# Side-chain changes in a minibinder against a bacterial CHC2-type zinc finger domain

The binder covered a surface of β-strands and connecting loops on its target, a bacterial zinc finger CHC2-type domain-containing protein. This surface mixed basic and polar side chains with a few hydrophobic ones. The binder was a helical miniprotein of 87 residues. All structures and binding effects described here were model predictions, and experiments might show otherwise.

Target sequence: MRYFSDDLLRRLRNQIAFIGLFNRLAWPHKRRGDQLAFLCPRCGETHSAINPRTNLARCFHCQTNFNPIDFTMSARECDFVEAVHYLAPMLPGEENLTPLE

Starting binder sequence: MLLEKLKYASKEDVEWFYIYIKLIAWEQESEEAEKGITKEEFDELMKTKSGEEAFKEMLKRSEKLKKYIDEEALKEAIIIILEAINQ

Folding the sequences together gives this model.
């Protein structure tokens, strides 16, 4: 049995904006208009961007894609469950979200 | 060979190509390169072409950017994007 619903996880992947996540983490990033570059949590390079259609962050140096859960796990050095708990308050209407269990 | 990977290019690979060109233009502070492929042109390309066809068109359009972007940086960017296909 899963701890989290598929709908919760889908929302975390798609509805958490990276600019908000970077600000909450105090994570090094640089913004120019719609473009956003960030410090890669895996390799430490800054040659990176966000795809706004898919809400994926990519480091072009190590070719790693991150959704918000992946990013949080890497940046905070935490596991999946911890990342979901960290991210859930950032969703619209987060006081109504509870893990299934 | 890297060019053989074009047959496997997805529309998402093309999106990353477009995004990466904008990143390179930003890093080199080139408004001419940034404007070289507009959002409108890109959106039309994505609506009318397959992933492979759109990727090939992006390669043609990016070639025109070498008068605004350092040629070696452009070559490296193309290699990176080609290597990323089907990743």
């Amino acid at each position: 049995m899963r701890y989290f619903s598929d709908d919760l996880l889908r929302r975390l992947r798609n509805q958490i904006a990276f600019i908000g996540l970077f600000n909450r983490l105090a994570w090094p990033h640089k913004r120019r208009g719609d473009q956003l570059a960030f410090l890669c949590p895996r390799c430490g390079e800054t040659h990176s961007a966000i795809n706004p259609r898919t809400n994926l962050a990519r480091c072009f140096h190590c070719q790693t894609n991150f959704n918000p859960i992946d990013f949080t796990m890497s940046a905070r050095e935490c596991d999946f469950v911890e990342a979901v708990h960290y991210l859930a308050p950032m969703l619209p209407g987060e006081e109504n979200l509870t893990p299934l269990e | 060979m890297l060019l053989e990977k074009l047959k496997y290019a997805s529309k998402e690979d093309v999106e990353w190509f477009y995004i990466y060109i904008k990143l390179i233009a930003w890093e080199q502070e080139s408004e001419e390169a940034e404007k070289g492929i507009t959002k409108e042109e890109f959106d039309e390309l994505m609506k009318t072409k397959s992933g492979e066809e759109a990727f090939k068109e992006m390669l043609k359009r990016s070639e025109k950017l070498k008068k605004y972007i350092d040629e070696e940086a452009l070559k490296e960017a193309i290699i990176i994007i080609l290597e990323a296909i089907n990743q």

Helix 2 of the binder ran across the site, from E15 beside target R53 to W26 beside target K30–R32. Binder E34 in helix 3 formed a salt bridge with target R32, and binder I80 in helix 6 reached target Q63. Each variant was made from, and compared with, the best design so far, called the incumbent. All changes were in the binder.

## W26→M and I80→M

Checked in silico, W26→M with I80→M looked like a large downgrade. Binder W26 had rested against target K30, R31, R32, Q35 and A37, whereas methionine reached only target R32 and G33. Binder M80 kept the backbone hydrogen bond to target Q63 and added contact with target F60 and H61. A thin, flexible chain probably could not cover the surface that the broad indole ring had, although the two changes were not separated.

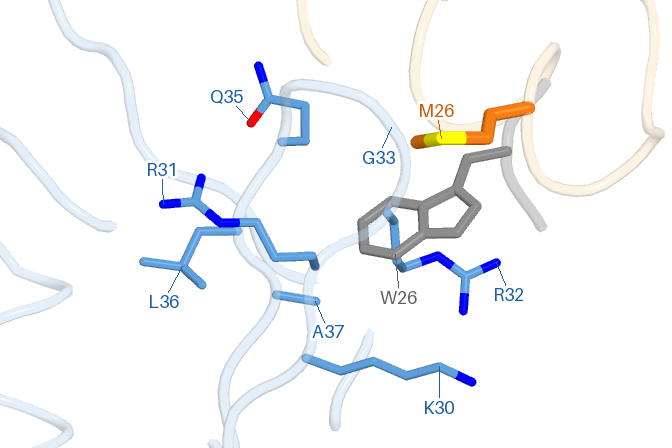
Binder W26→M, with the old side chain in gray, the new one in orange, and target residues including K30, R31, R32 and Q35 in blue. Throughout, dashed lines are the polar contacts of just the one model drawn; some don't hold up in repeat predictions, and the text doesn't count them.

## E12→V and W16→Q

E12→V with W16→Q was predicted to be a major setback. Binder W16 had nestled against target I50, N51, L56, R58 and F60, while binder E12 only grazed target R53, T54 and L56. The variant could not be placed reliably on the target, so its contacts were unknown. Losing a large aromatic group from a partly hydrophobic patch seemed the likelier cause.

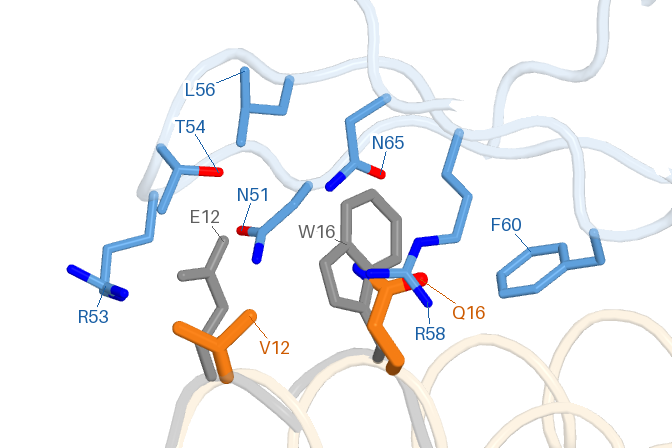
Binder W16→Q and E12→V, overlaid on the earlier design's pose, with target N51, R53, L56, R58 and F60.

## K11→E and E76→Q

The variant carrying K11→E and E76→Q was expected to bind more avidly than the incumbent. Binder K11, in helix 2, had made no stable contact, and the new glutamate came just within reach of target R53. Binder position 76, in helix 6, had no lasting contact in either form. Replacing a positive charge with a negative one near an arginine may have helped, but the contacts alone did not explain the gain. Both changes were carried forward.

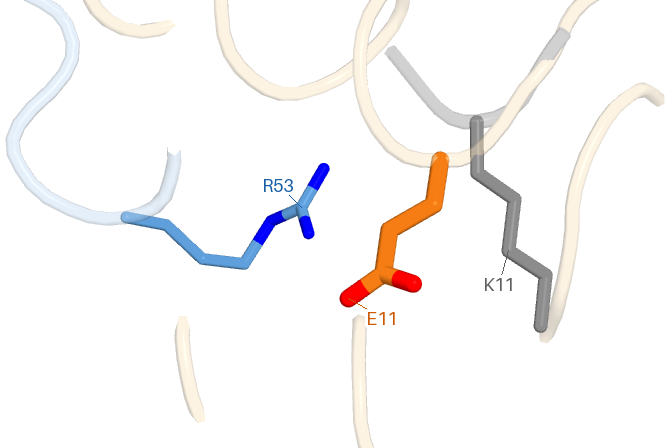
Binder K11→E with target R53.

## L23→D and E83→L

Predicted affinity after L23→D and E83→L stood far below that of the incumbent. Binder L23 had sat against target H47, S48 and F60, while binder E83, in helix 6, only brushed target Q63. No dependable binding geometry emerged for the variant. Aspartate is costly to withdraw from water, so it was plausibly a poor replacement for a leucine lying against aromatic rings.

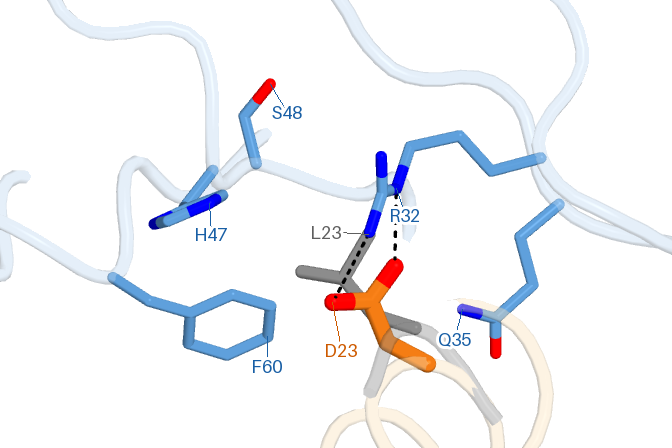
Binder L23→D with target R32, Q35, H47, S48 and F60.

## I19→S and E31→T

Modelling marked I19→S with E31→T as probably a much worse binder. Binder I19 had leaned on target N51, whereas binder E31, in helix 3, had no persistent partner on the target. The variant's position on the target was uncertain. Serine offers less nonpolar surface than isoleucine and may have left a gap along the binding face of helix 2, though threonine could also have unsettled helix 3.

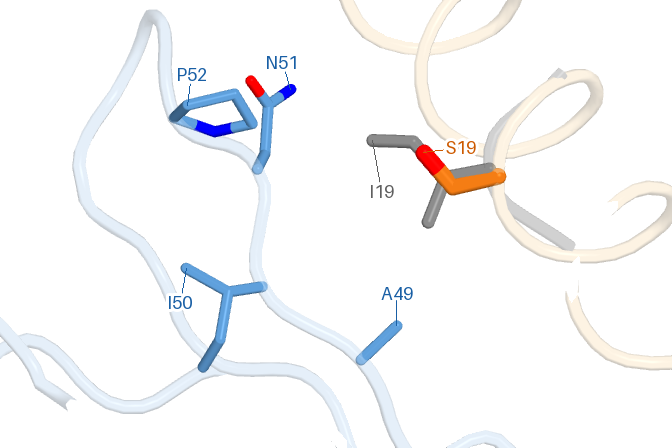
Binder I19→S, overlaid on the earlier design's pose, with target A49, I50, N51 and P52.

## K22→R and G36→A

In silico, K22→R with G36→A looked like an upgrade. Binder K22, in helix 2, had made a backbone hydrogen bond to target Q35. Arginine retained it, lay against that glutamine and added a salt bridge to target D34, probably helped by its longer reach and flat guanidinium group. Binder position 36 made no stable contact before or after, but alanine may have steadied helix 3. Both changes joined K11→E and E76→Q in the new incumbent.

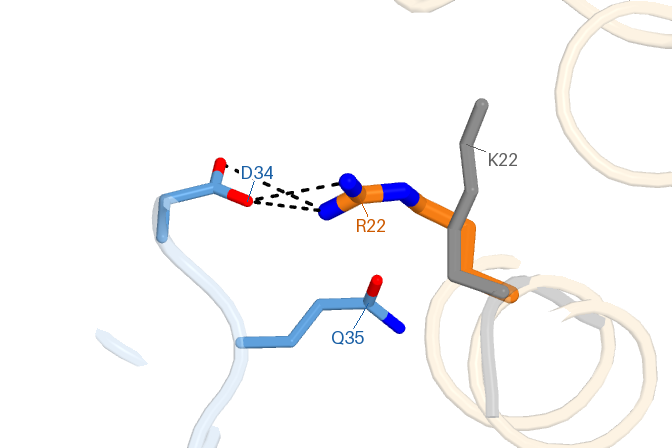
Binder K22→R with target D34 and Q35.

## W26→Y and E72→L

W26→Y with E72→L was predicted to be a setback. Like methionine, tyrosine touched target R32 and G33 but gave up target K30, R31, Q35 and A37. Binder position 72, in helix 6, remained without a target partner. Binder R22 also lost its hold on target Q35, and gains elsewhere, including a salt bridge from binder E11 to target R53, did not compensate. A single aromatic ring was apparently too small to stand in for the indole.

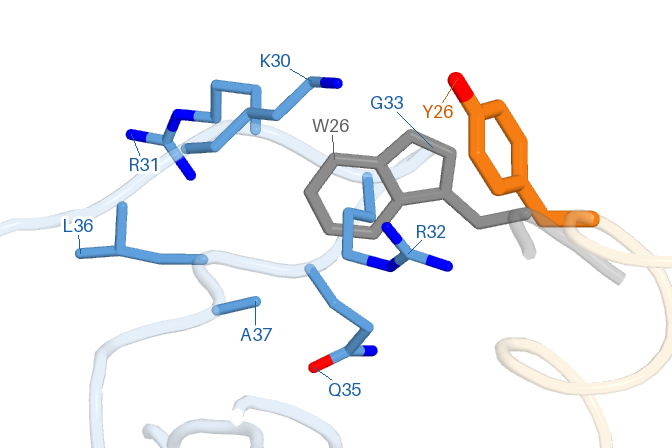
Binder W26→Y with target K30, R31, R32, G33, Q35 and A37.

## W16→L and L23→S

The variant with W16→L and L23→S was expected to bind far less avidly than the incumbent. Binder W16 and L23 had both touched target F60, with W16 extending to target I50 and L56, and L23 to target H47 and S48. The variant had no trustworthy placement. Shrinking both side chains presumably removed much of the nonpolar contact around target F60, but the share of each was unresolved.

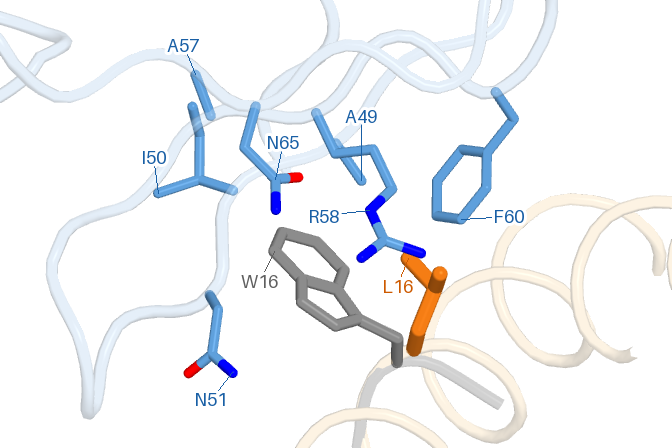
Binder W16→L, overlaid on the earlier design's pose, with target I50, N51, R58 and F60.

## W16→L and I81→V

Computed affinity after W16→L and I81→V fell far below that of the incumbent. Again the complex could not be modelled with confidence. Binder I81, in helix 6, had only skimmed target F60, and valine was a conservative replacement, so suspicion fell mainly on the loss of binder W16. Together with the glutamine variant, this suggested that the patch around target I50, L56, R58 and F60 needed a large, flat ring as well as hydrophobicity.

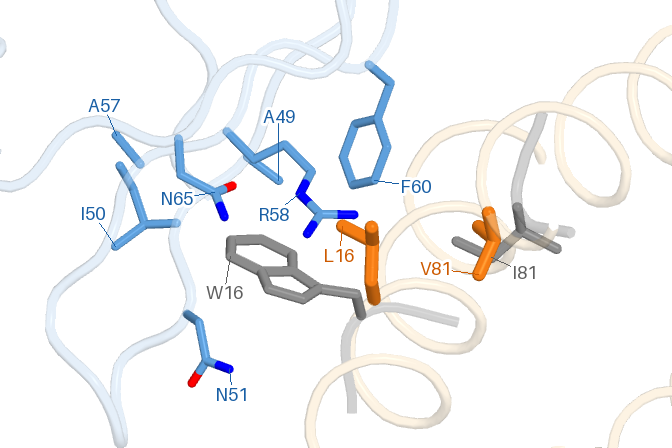
Binder W16→L and I81→V, overlaid on the earlier design's pose, with target I50, N51, R58 and F60.

## R22→K and I78→E

The prediction for R22→K with I78→E was a much worse binder. Lysine made only glancing contact with target D34, losing the arginine's salt bridge and its interactions with target Q35. Binder W26 also slipped from target K30 and R31 toward G33. Binder position 78 had no stable target contact in either form, but a charge in place of isoleucine may have disturbed the seating of helix 6 and added to the loss.

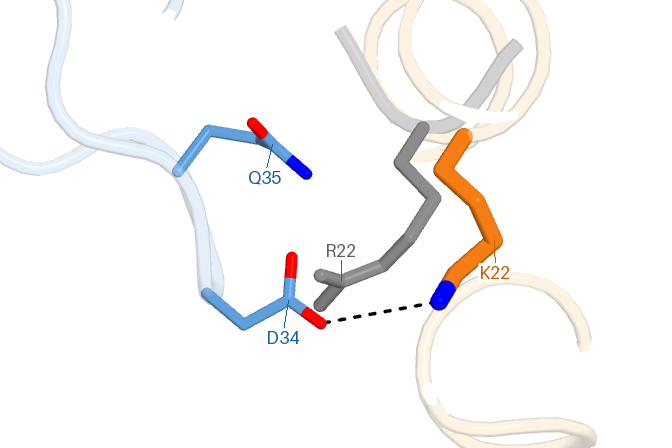
Binder R22→K with target D34 and Q35.

## R22→S and W26→D

Evaluated in silico, R22→S with W26→D looked like a severe downgrade. Binder S22 scarcely reached target Q35 and could not bridge to target D34. Binder D26 retained only target R32 from the tryptophan's broad footprint, and the salt bridge from binder E34 to that arginine disappeared. Although target K30–R32 was a basic stretch, the aspartate formed no salt bridge there, suggesting that coverage mattered more than opposite charge at this position.

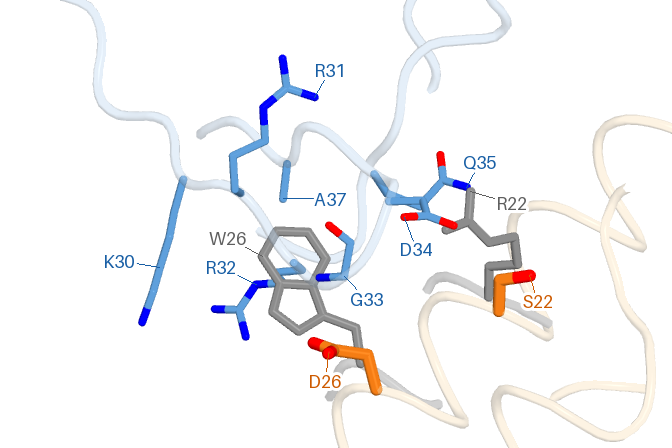
Binder W26→D and R22→S with target K30, R31, R32, D34 and Q35.

## R22→K and E83→K

R22→K with E83→K was modelled as a large setback. Binder K22 held neither target D34 nor Q35, and binder K83 lost the glutamate's faint contact with target Q63. Binder W26 again withdrew from target K30 and R31. The recurrence suggested that arginine helped to seat this end of helix 2 in a way that lysine's equal charge did not. Extra positive charge at binder position 83 may also have been unfavorable near a basic surface.

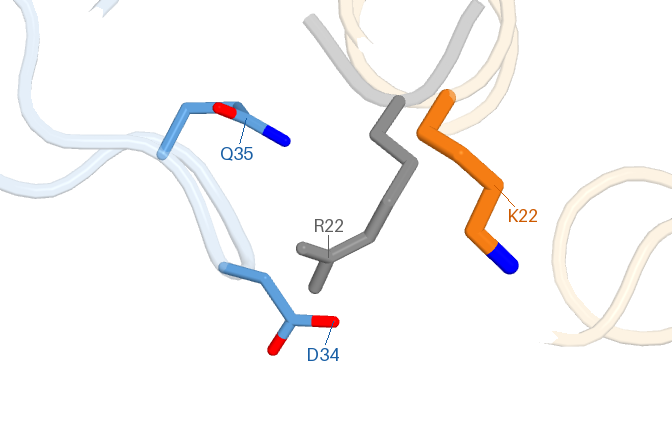
Binder R22→K with target D34 and Q35.

## R22→L and W26→Y

Predicted affinity after R22→L and W26→Y stood below that of the incumbent. Leucine lost the salt bridge to target D34 and only grazed target Q35, while tyrosine was again confined to target R32 and G33. Binder E34 also lost its pairing with target R32. The decline was smaller than with serine and aspartate at these positions, perhaps because the bulkier pair preserved some nonpolar cover.

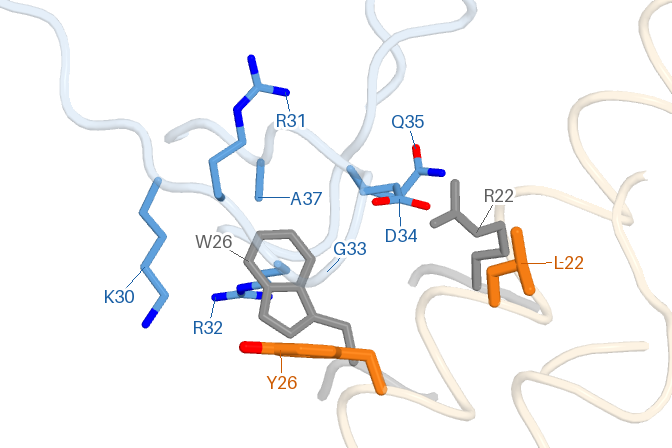
Binder W26→Y and R22→L with target K30, R31, R32, G33, D34 and Q35.

## Y20→E and R22→Y

Modelling marked Y20→E with R22→Y as probably a far weaker binder. Binder E20 kept the tyrosine's hydrogen bond to target H47 and its contact with target H47 and F60. Binder Y22 lay along target G33, D34 and Q35, exchanging the salt bridge for a hydrogen bond to the backbone of target D34. Meanwhile, binder L23 lost target S48 and F60. Retained contacts were not necessarily favorable ones: a carboxylate beside phenylalanine could have been costly, as could the missing salt bridge.

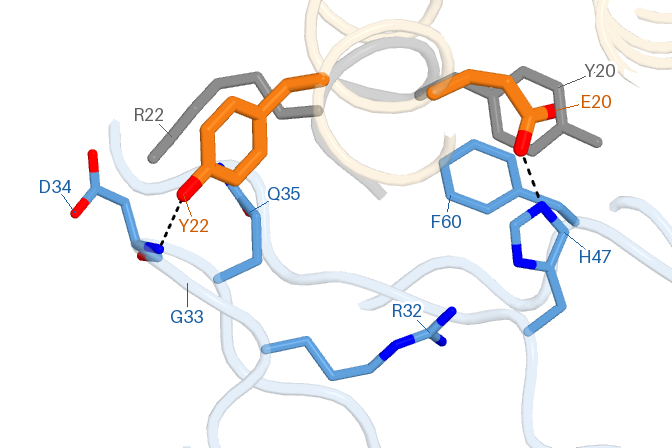
Binder R22→Y and Y20→E with target G33, D34, Q35, H47 and F60.

## E12→N and E15→Q

Checked in silico, E12→N with E15→Q looked like a steep downgrade. Binder E15 had formed a salt bridge with target R53 and a hydrogen bond to target N51. Glutamine still touched the arginine but made neither bond. Binder N12, at a previously marginal position, hydrogen-bonded to target N51 and rested on target T54, and binder E11 paired with target R53. These substitutes apparently did not offset the removal of two negative charges, or the accompanying separation of binder R22 from target Q35.

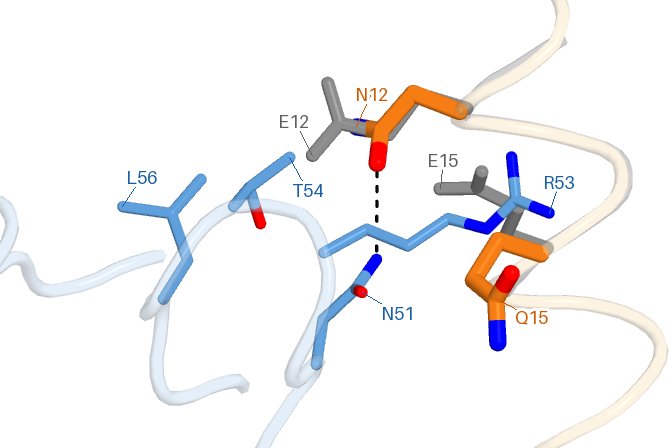
Binder E15→Q and E12→N with target N51, R53, T54 and L56.

## W26→F and G51→P

W26→F with G51→P was predicted to be a setback. Phenylalanine, like tyrosine, reached only target R32 and G33. Binder E27 gained a salt bridge to target R32, but binder R22 lost target Q35 and binder L23 lost target S48. The smaller ring was again a plausible cause. Binder position 51 made no stable target contact, although proline may have strained helix 5.

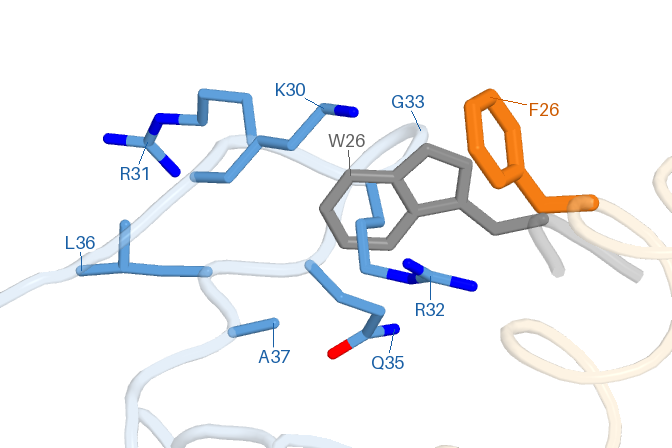
Binder W26→F with target K30, R31, R32, G33, Q35 and A37.

## The design carrying K11→E, K22→R, G36→A and E76→Q

The best design combined these four changes and was predicted to bind far better than the starting design, with a confidently modelled interface. It retained the original interactions and added those of binder R22 with target D34 and Q35. Binder E27 also hydrogen-bonded to target H47, and binder I80 rested against target F60.

Final binder sequence: MLLEKLKYASEEDVEWFYIYIRLIAWEQESEEAEKAITKEEFDELMKTKSGEEAFKEMLKRSEKLKKYIDEEALKQAIIIILEAINQ

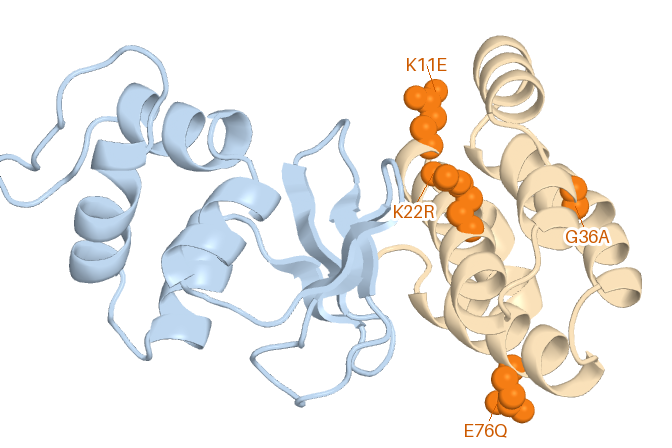
The whole final complex, with the target in pale blue, the binder in pale orange and the side chains that differ from the start as orange spheres.

## What the predictions favored

The predictions favored an interface carried by binder helix 2, with tryptophan at position 16 over target I50, L56, R58 and F60, and another at position 26 across target K30–R32, Q35 and A37. Between them, the preferred binder residues were aliphatic I19 and L23 and aromatic Y20. The favored charge pairs were binder E15 with target R53 and binder R22 with target D34, supported by binder E34 with target R32. An acidic residue at binder position 11 may also have helped.

The predictions argued against shrinking either tryptophan, placing small polar or acidic residues at binder positions 19, 20 and 23, neutralizing binder E12 and E15, or replacing binder R22, even with lysine. Because every variant carried two changes, these preferences remained inferences, best supported at the repeatedly varied binder positions 16, 22 and 26.